Engineer: The target is glucose 1-dehydrogenase [NAD(P)(+)] from Bacillales.

Target sequence: MSYIQDKVVIITGSSSGIGEATAIHLAKKGASVVLAARNEEKLKNLAERINKDGGTASYKVTDVTVKEDVQSLVDFTVDKFGRVDTLINSAGMMLFSMWDNAHVDEWETMIDLNVKGVLYGVAAVLPHMKKQGSGQIINVGSVAGHAIGEGHGVYSSTKYAVRAITESLRKEMSVKHNIQAVLVSPGVIATNWQDTVTDKDVKGVLEGLNEVAIDVEYVAETIGFVVNKPANVMINDVIVTPTAQEW

Starting minibinder: HEPTSPEIFREKLIKIWRELSEGYRAAKRAEGDPAKKKKFDDLQDILSPAFADHFIGLLDVLKRQS

Folding the sequences together gives this model.
Amino acid sequence: MSYIQDKVVIITGSSSGIGEATAIHLAKKGASVVLAARNEEKLKNLAERINKDGGTASYKVTDVTVKEDVQSLVDFTVDKFGRVDTLINSAGMMLFSMWDNAHVDEWETMIDLNVKGVLYGVAAVLPHMKKQGSGQIINVGSVAGHAIGEGHGVYSSTKYAVRAITESLRKEMSVKHNIQAVLVSPGVIATNWQDTVTDKDVKGVLEGLNEVAIDVEYVAETIGFVVNKPANVMINDVIVTPTAQEW
Amino acid sequence: HEPTSPEIFREKLIKIWRELSEGYRAAKRAEGDPAKKKKFDDLQDILSPAFADHFIGLLDVLKRQS
Repeated sequence: MSYIQDKVVIITGSSSGIGEATAIHLAKKGASVVLAARNEEKLKNLAERINKDGGTASYKVTDVTVKEDVQSLVDFTVDKFGRVDTLINSAGMMLFSMWDNAHVDEWETMIDLNVKGVLYGVAAVLPHMKKQGSGQIINVGSVAGHAIGEGHGVYSSTKYAVRAITESLRKEMSVKHNIQAVLVSPGVIATNWQDTVTDKDVKGVLEGLNEVAIDVEYVAETIGFVVNKPANVMINDVIVTPTAQEW
Repeated sequence: HEPTSPEIFREKLIKIWRELSEGYRAAKRAEGDPAKKKKFDDLQDILSPAFADHFIGLLDVLKRQS
């Protein structure tokens, strides 16, 4: 029995990486996926690929740092499908610098994307999920939300915040409203993003990074496992890392 | 020909990530220009959580080896 079948799933950050792999995986399992990101060309191509392969995909160009965009994404989904079963907050970014460089604009960017983007998604779906008497919110965290290293302190701060948001959301919404809140925290994963980069030096660095990583499809499968449960079974928190990664 | 030390490789990765970050900041300031918008979107995808977690994990591994 597949509990993924016929689910209406919104995935932010779905034009690349974990979001893209998750969209493909869930659609293969029979979900109706709504793709959201800034890059319309990538969204259109991904939706066409999924639909050609027998899945169900729609897309809405969305900047998760813009509250109105996120509301429009959820409205579009509910208008098209009559419900939203799962929201996957997968958009984000990391900008790396030491504290004393004081790149305040980078700090603000990460907070807007990694934290506010999650909050806007939560705010937009909760009224619908409460009315449905069911729902699931999956926040993509990171091992950087469990351990902090040099140069990514603000990024880690945003991922710690997402962990706290997920726990708080679970405490208020799970028992009272039958709405799940789940944190999935990946470690080092590989993607095929190096194939989209033409700069030789950048491409070489990205290929080096992939040597330590696990396939992004294992993260997508983990998220699929979280979705593939009956409504009364909630996976609360999952950390998925390469076996060789010390964190 | 000797292999690059973990310390040198780590420094090269940090430098390249900084250059990507600076490129993103410059492209963001110019995002009203359609040509610069594509570069901005491409850089945002490169700096995504999948790469961030990968980059951080690799830096930690290289630091432990040095």

Analyst: All structures and binding outcomes here come from computed models of the complex, not from measurements.

Engineer: The first mutation is Gly32 to Glu, in a binder loop with no lasting target contact. Is the mutant predicted to bind better, worse or the same as our reference, the starting design?

Analyst: Worse. The mutant can't be placed on the target with confidence, so its contacts are unknown. The loop may need glycine's flexibility, but that is a guess.

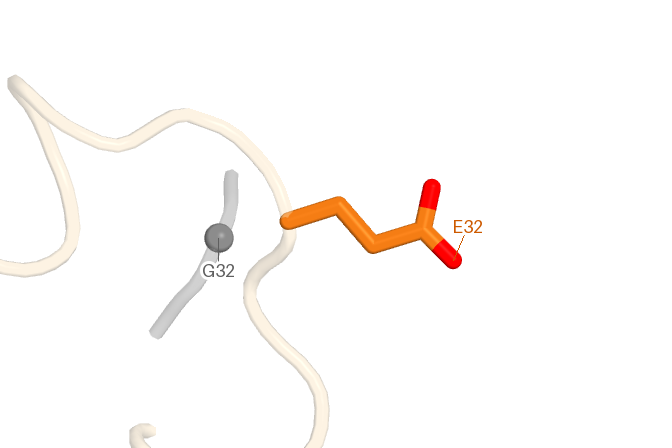
Gly32 to Glu, overlaid on the reference pose, with the old residue gray, the new one orange and no target residue (otherwise blue) near enough to draw. Here and below, any dashes link polar atoms that lie close in one sampled model; only those that persist from model to model count as bonds in the text.

Engineer: Binder Arg25, in helix 1, hydrogen-bonds to target His103 and forms salt bridges with Asp105 and Glu106. Does Arg25 to Met retain, exceed or fall short of the reference's predicted binding?

Analyst: It far exceeds it and becomes the reference. Met25 rests against target Asp105 and Glu106, while binder Arg29 picks up a salt bridge to Asp105. Binder Glu22 also no longer sits near the like-charged target Glu106. The gain may come from keeping this patch covered while the surrounding charges pair up more comfortably.

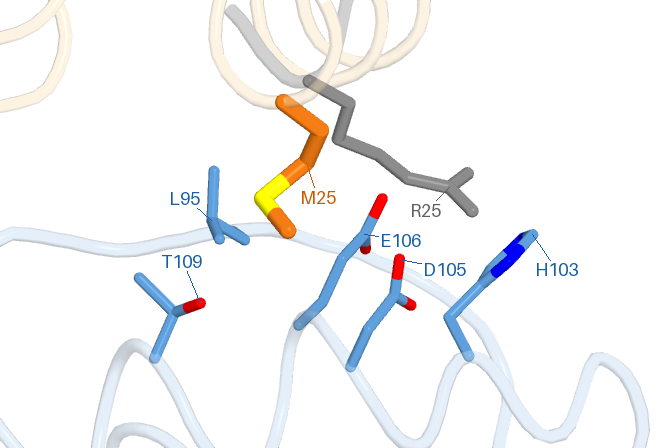
Arg25 to Met, with target Leu95, His103, Asp105, Glu106 and Thr109.

Engineer: In the same helix, Ile16 touches target Val197 and Val202. Does Ile16 to Tyr compromise predicted binding?

Analyst: No, it roughly matches the reference, which stays. Tyr16 keeps target Val197, exchanges Val202 for Trp193 and hydrogen-bonds to Thr196, while binder Phe9 leaves target Asp201. The gains and losses plausibly cancel.

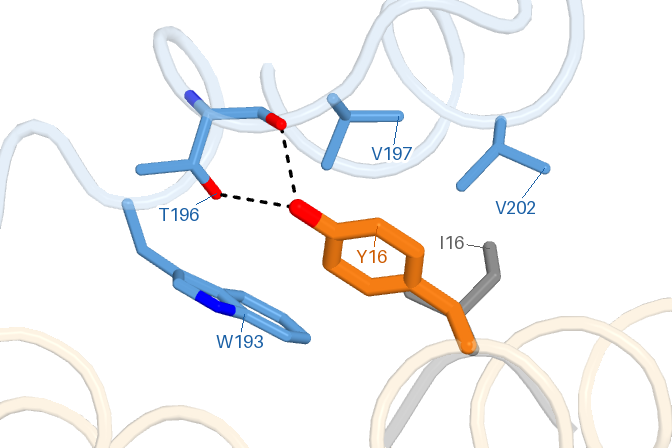
Ile16 to Tyr, with target Trp193, Thr196, Val197 and Val202.

Engineer: His1, at the binder's tip, has no consistent partner on the target. Is His1 to Lys predicted to strengthen or weaken binding?

Analyst: Neither; predicted binding stays about the same, and His1 remains. Lysine finds no partner either, which probably explains the indifference.

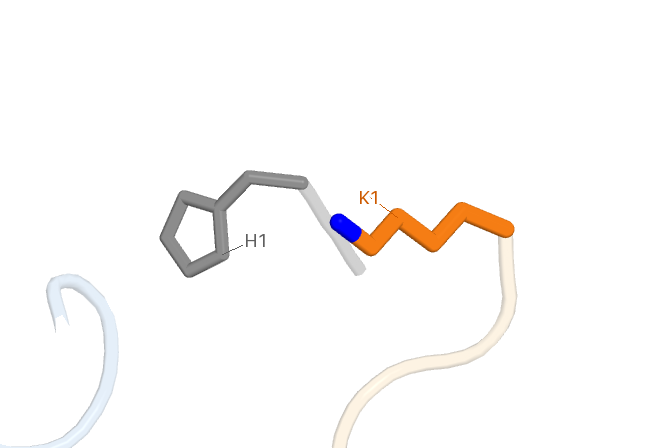
His1 to Lys, with the old binder overlaid on the new pose and no target residue in drawing range.

Engineer: Binder Asp41, in helix 2, forms a salt bridge with target Arg38 and touches Asn39. Is modelled binding worse or better with Asp41 to Tyr?

Analyst: Worse. Tyrosine lies against both target residues and hydrogen-bonds to the Arg38 backbone, but the salt bridge is gone. A neutral ring seems a poor substitute for a negative charge beside that arginine.

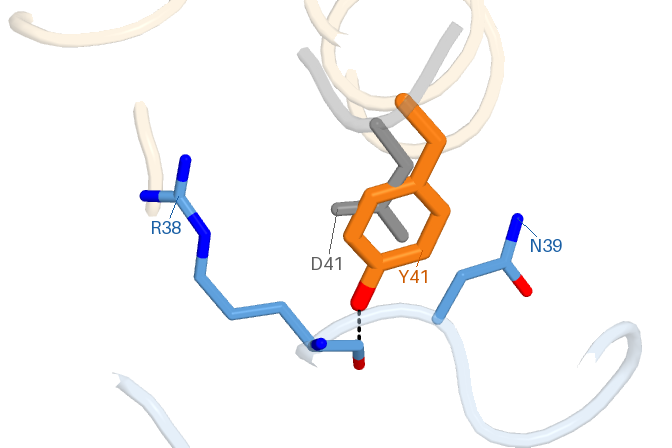
Asp41 to Tyr, with target Arg38 and Asn39.

Engineer: Binder Phe55, in helix 3, nestles among target Met94, Phe96 and Trp193. Is Phe55 to Ile expected to bind better, worse or the same?

Analyst: Worse. Of those three, isoleucine reaches only Trp193, and binder Leu13 and His54 lose their own contacts with that tryptophan. The shorter, branched side chain probably can't span the hydrophobic patch as the ring does.

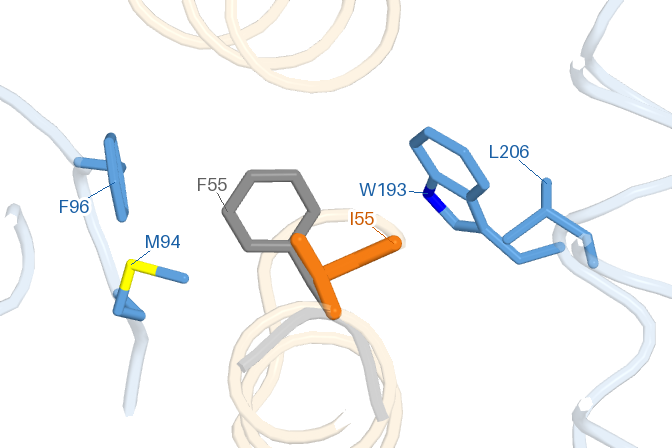
Phe55 to Ile, with target Met94, Phe96, Trp193 and Leu206.

Engineer: Binder Phe40, in helix 2, lies against target Arg38. Does Phe40 to Trp retain, exceed or fall short of the reference's computed binding?

Analyst: It retains it, so Phe40 stays. Tryptophan covers the same arginine, and binder Gln44 adds a hydrogen bond to it. Either aromatic ring likely suits the flat, positively charged end of arginine.

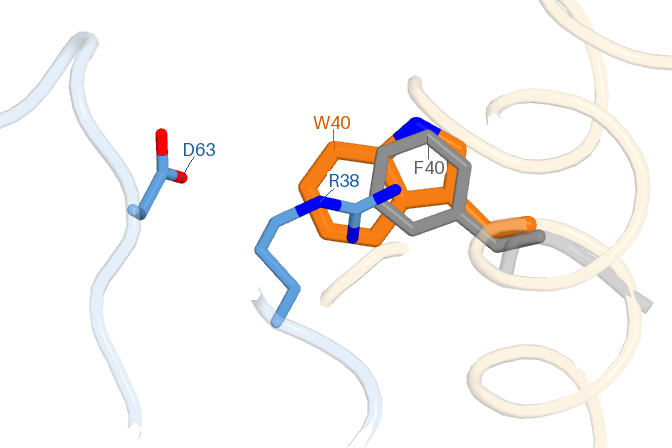
Phe40 to Trp, with target Arg38 and Asp63.

Engineer: Binder Arg18, in helix 1, hydrogen-bonds to the backbone of target Phe96, touches Ser97 and forms a salt bridge with Glu106. Does Arg18 to Lys compromise predicted binding?

Analyst: Yes, severely. Lysine leans on target Phe96 but makes none of those three interactions. Binder Ser21 takes up a bond to the Phe96 backbone, yet binder Leu59 and Lys63 lose their respective target partners, Phe96 and Glu150. Charge alone appears insufficient: arginine's longer reach and forked end can engage a backbone and an acid together.

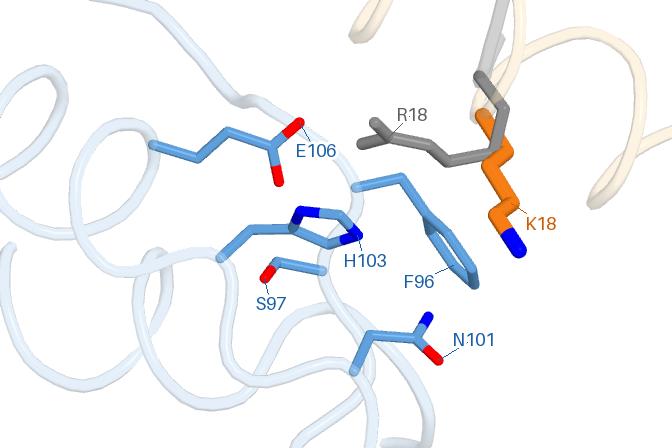
Arg18 to Lys, with target Phe96, Ser97, Asn101, His103 and Glu106.

Engineer: Back to binder Phe55 and its contacts with target Met94, Phe96 and Trp193. Is Phe55 to Met predicted to strengthen or weaken binding?

Analyst: It is predicted to weaken it. Like isoleucine, methionine keeps only Trp193. Binder Trp17 also loses its hydrogen bond to the backbone of target Met94. Since branched and flexible replacements both fall short, the position probably needs the breadth of a ring as well as hydrophobicity.

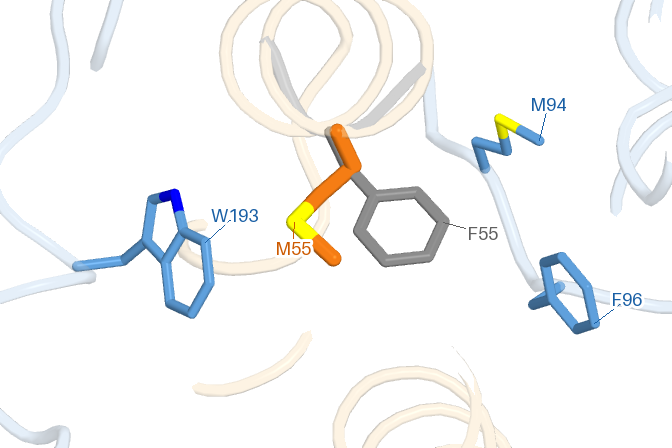
Phe55 to Met, with target Met94, Phe96 and Trp193.

Engineer: Binder Ser5, early in helix 1, makes no sustained contact with the target. Is predicted binding worse or better with Ser5 to Arg?

Analyst: Better, and this mutant, which also carries Met25, becomes the reference. Arg5 has no stable partner either. Far along the chain, binder His54 gains contact with target Ala190 and a hydrogen bond to Asn210, but that bond also appears in poorer mutants. The contacts don't really explain this gain.

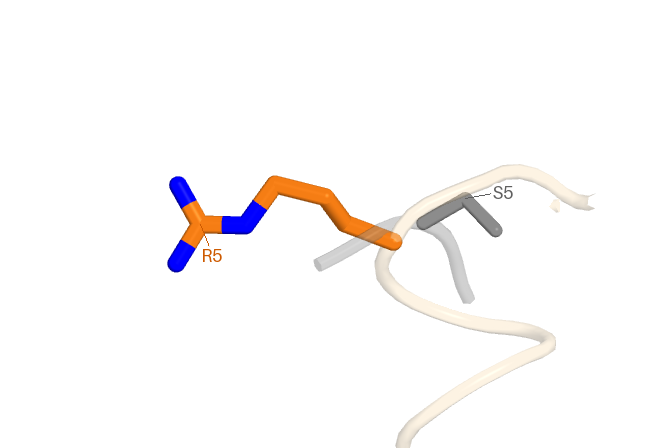
Ser5 to Arg, with no target residue close enough to show.

Engineer: Binder Ile14, in helix 1, sits against target Phe96. Is Ile14 to Glu predicted to be better, worse or the same?

Analyst: Far worse. Glutamate still touches Phe96, so the likely problem is chemistry. Holding a carboxylate against a nonpolar ring costs it some surrounding water and offers no opposite charge in return.

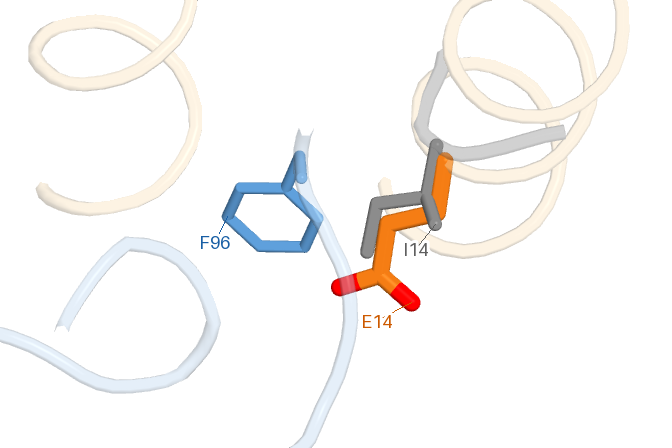
Ile14 to Glu, with target Phe96.

Engineer: In the current reference, binder Ile16 touches target Val197. Does Ile16 to Pro retain, exceed or fall short of its modelled binding?

Analyst: It falls short. Proline has no lasting hold on the target, and binder Ile46 parts from target Thr196. Because tyrosine is tolerated here, a plausible cause is that proline, lacking a backbone hydrogen-bond donor, disturbs helix 1 while also giving up the packing.

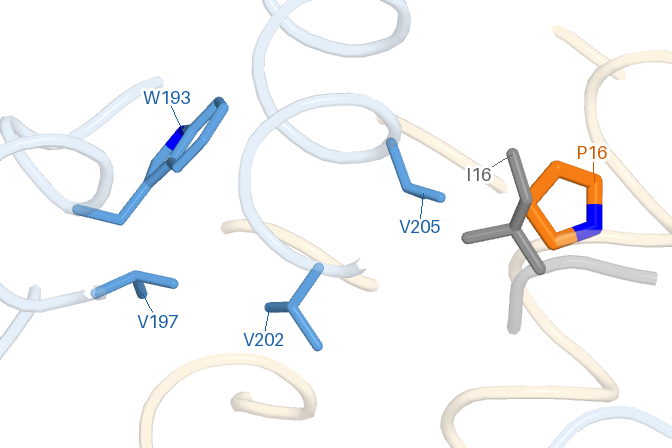
Ile16 to Pro, with target Trp193, Val197, Val202 and Val205.

Engineer: Binder Ser48, in the loop before helix 3, only grazes target Ser16, Gly92 and Met93. Does Ser48 to Leu compromise expected binding?

Analyst: Yes, it does. Leucine brushes the same residues just as lightly, while binder Asp41 loses contact with target Asn39, and binder Asp45 with target Ser16. The added bulk may nudge helix 2 without providing useful packing.

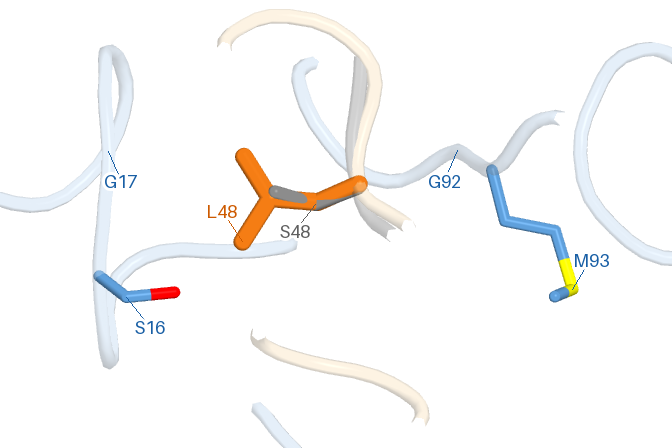
Ser48 to Leu, with target Ser16, Gly17, Gly92 and Met93.

Engineer: Binder Phe51, in helix 3, rests on target Thr191 and Trp193. Is Phe51 to Asn predicted to strengthen or weaken binding?

Analyst: It is predicted to strengthen it, and the mutation joins the reference. Asn51 keeps both contacts and adds a hydrogen bond to Thr191. Binder His54 exchanges its bonds to the backbone of target Ile189 and Thr191 for one to Trp193. A small amide seems to suit this partly polar spot, where a phenyl ring offers no comparable bond.

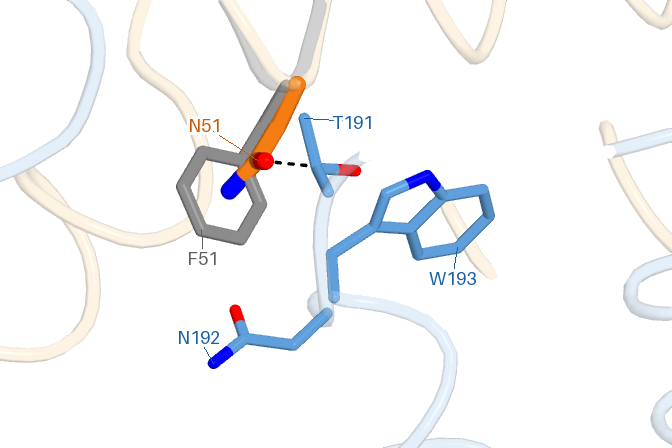
Phe51 to Asn, with target Thr191, Asn192 and Trp193.

Engineer: Binder Lys28, in helix 1, lies against target Thr109. Is computed binding worse or better with Lys28 to Arg?

Analyst: Far worse, so Lys28 stays. The prediction gives no trustworthy placement for this mutant. Arginine's wider end might fit poorly beside Thr109, but there are no reliable contacts to support that.

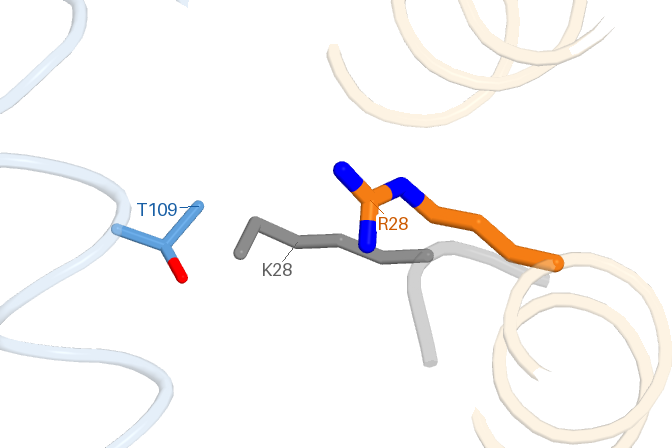
Lys28 to Arg, overlaid on the reference pose, with target Thr109.

Engineer: Which design is best overall?

Analyst: The one combining Arg25 to Met, Ser5 to Arg and Phe51 to Asn. It is predicted to bind far better than the start, and its interface is modelled with confidence.

Its sequence: HEPTRPEIFREKLIKIWRELSEGYMAAKRAEGDPAKKKKFDDLQDILSPANADHFIGLLDVLKRQS

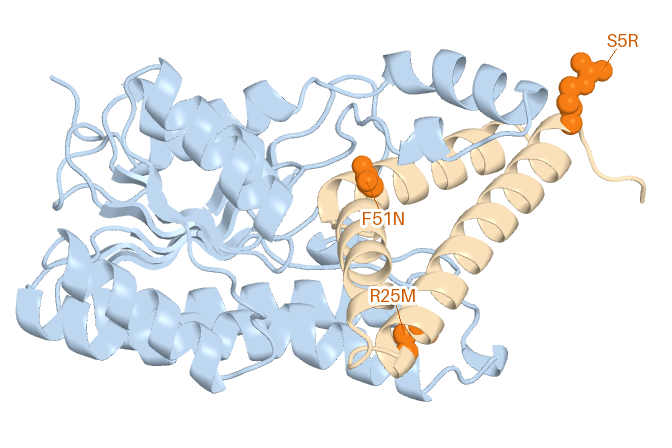
The whole final complex, with the target pale blue, the binder pale orange and the side chains that differ from the start as orange spheres.

Engineer: What does this target want from a binder?

Analyst: The predictions favor nonpolar cover over target Met94, Phe96 and Trp193, supplied by binder Ile14, Trp17 and the ring of Phe55. Around that core they favor binder Arg18 linking the target's Phe96 backbone to Glu106, Met25 against target Asp105 and Glu106, and Lys28 beside target Thr109. Target Arg38 suits an acid at binder position 41 and an aromatic at 40, while target Thr191 suits a small hydrogen-bonding side chain at 51. Binder position 16 accepts Ile or Tyr, and Arg5 helps for unclear reasons. Binder Asp53 also hydrogen-bonds to target Ser142 and Tyr155, though no mutant tests its importance.

On the binder, the predictions argue against an acid at 14, proline at 16, a bulky residue at 48, and losing the charge at 41 or the ring at 55. They also disfavor glutamate at 32, without a reliable structure to say why. Arginine and lysine should not be treated as interchangeable here, since swapping them at either 18 or 28 sharply weakens predicted binding.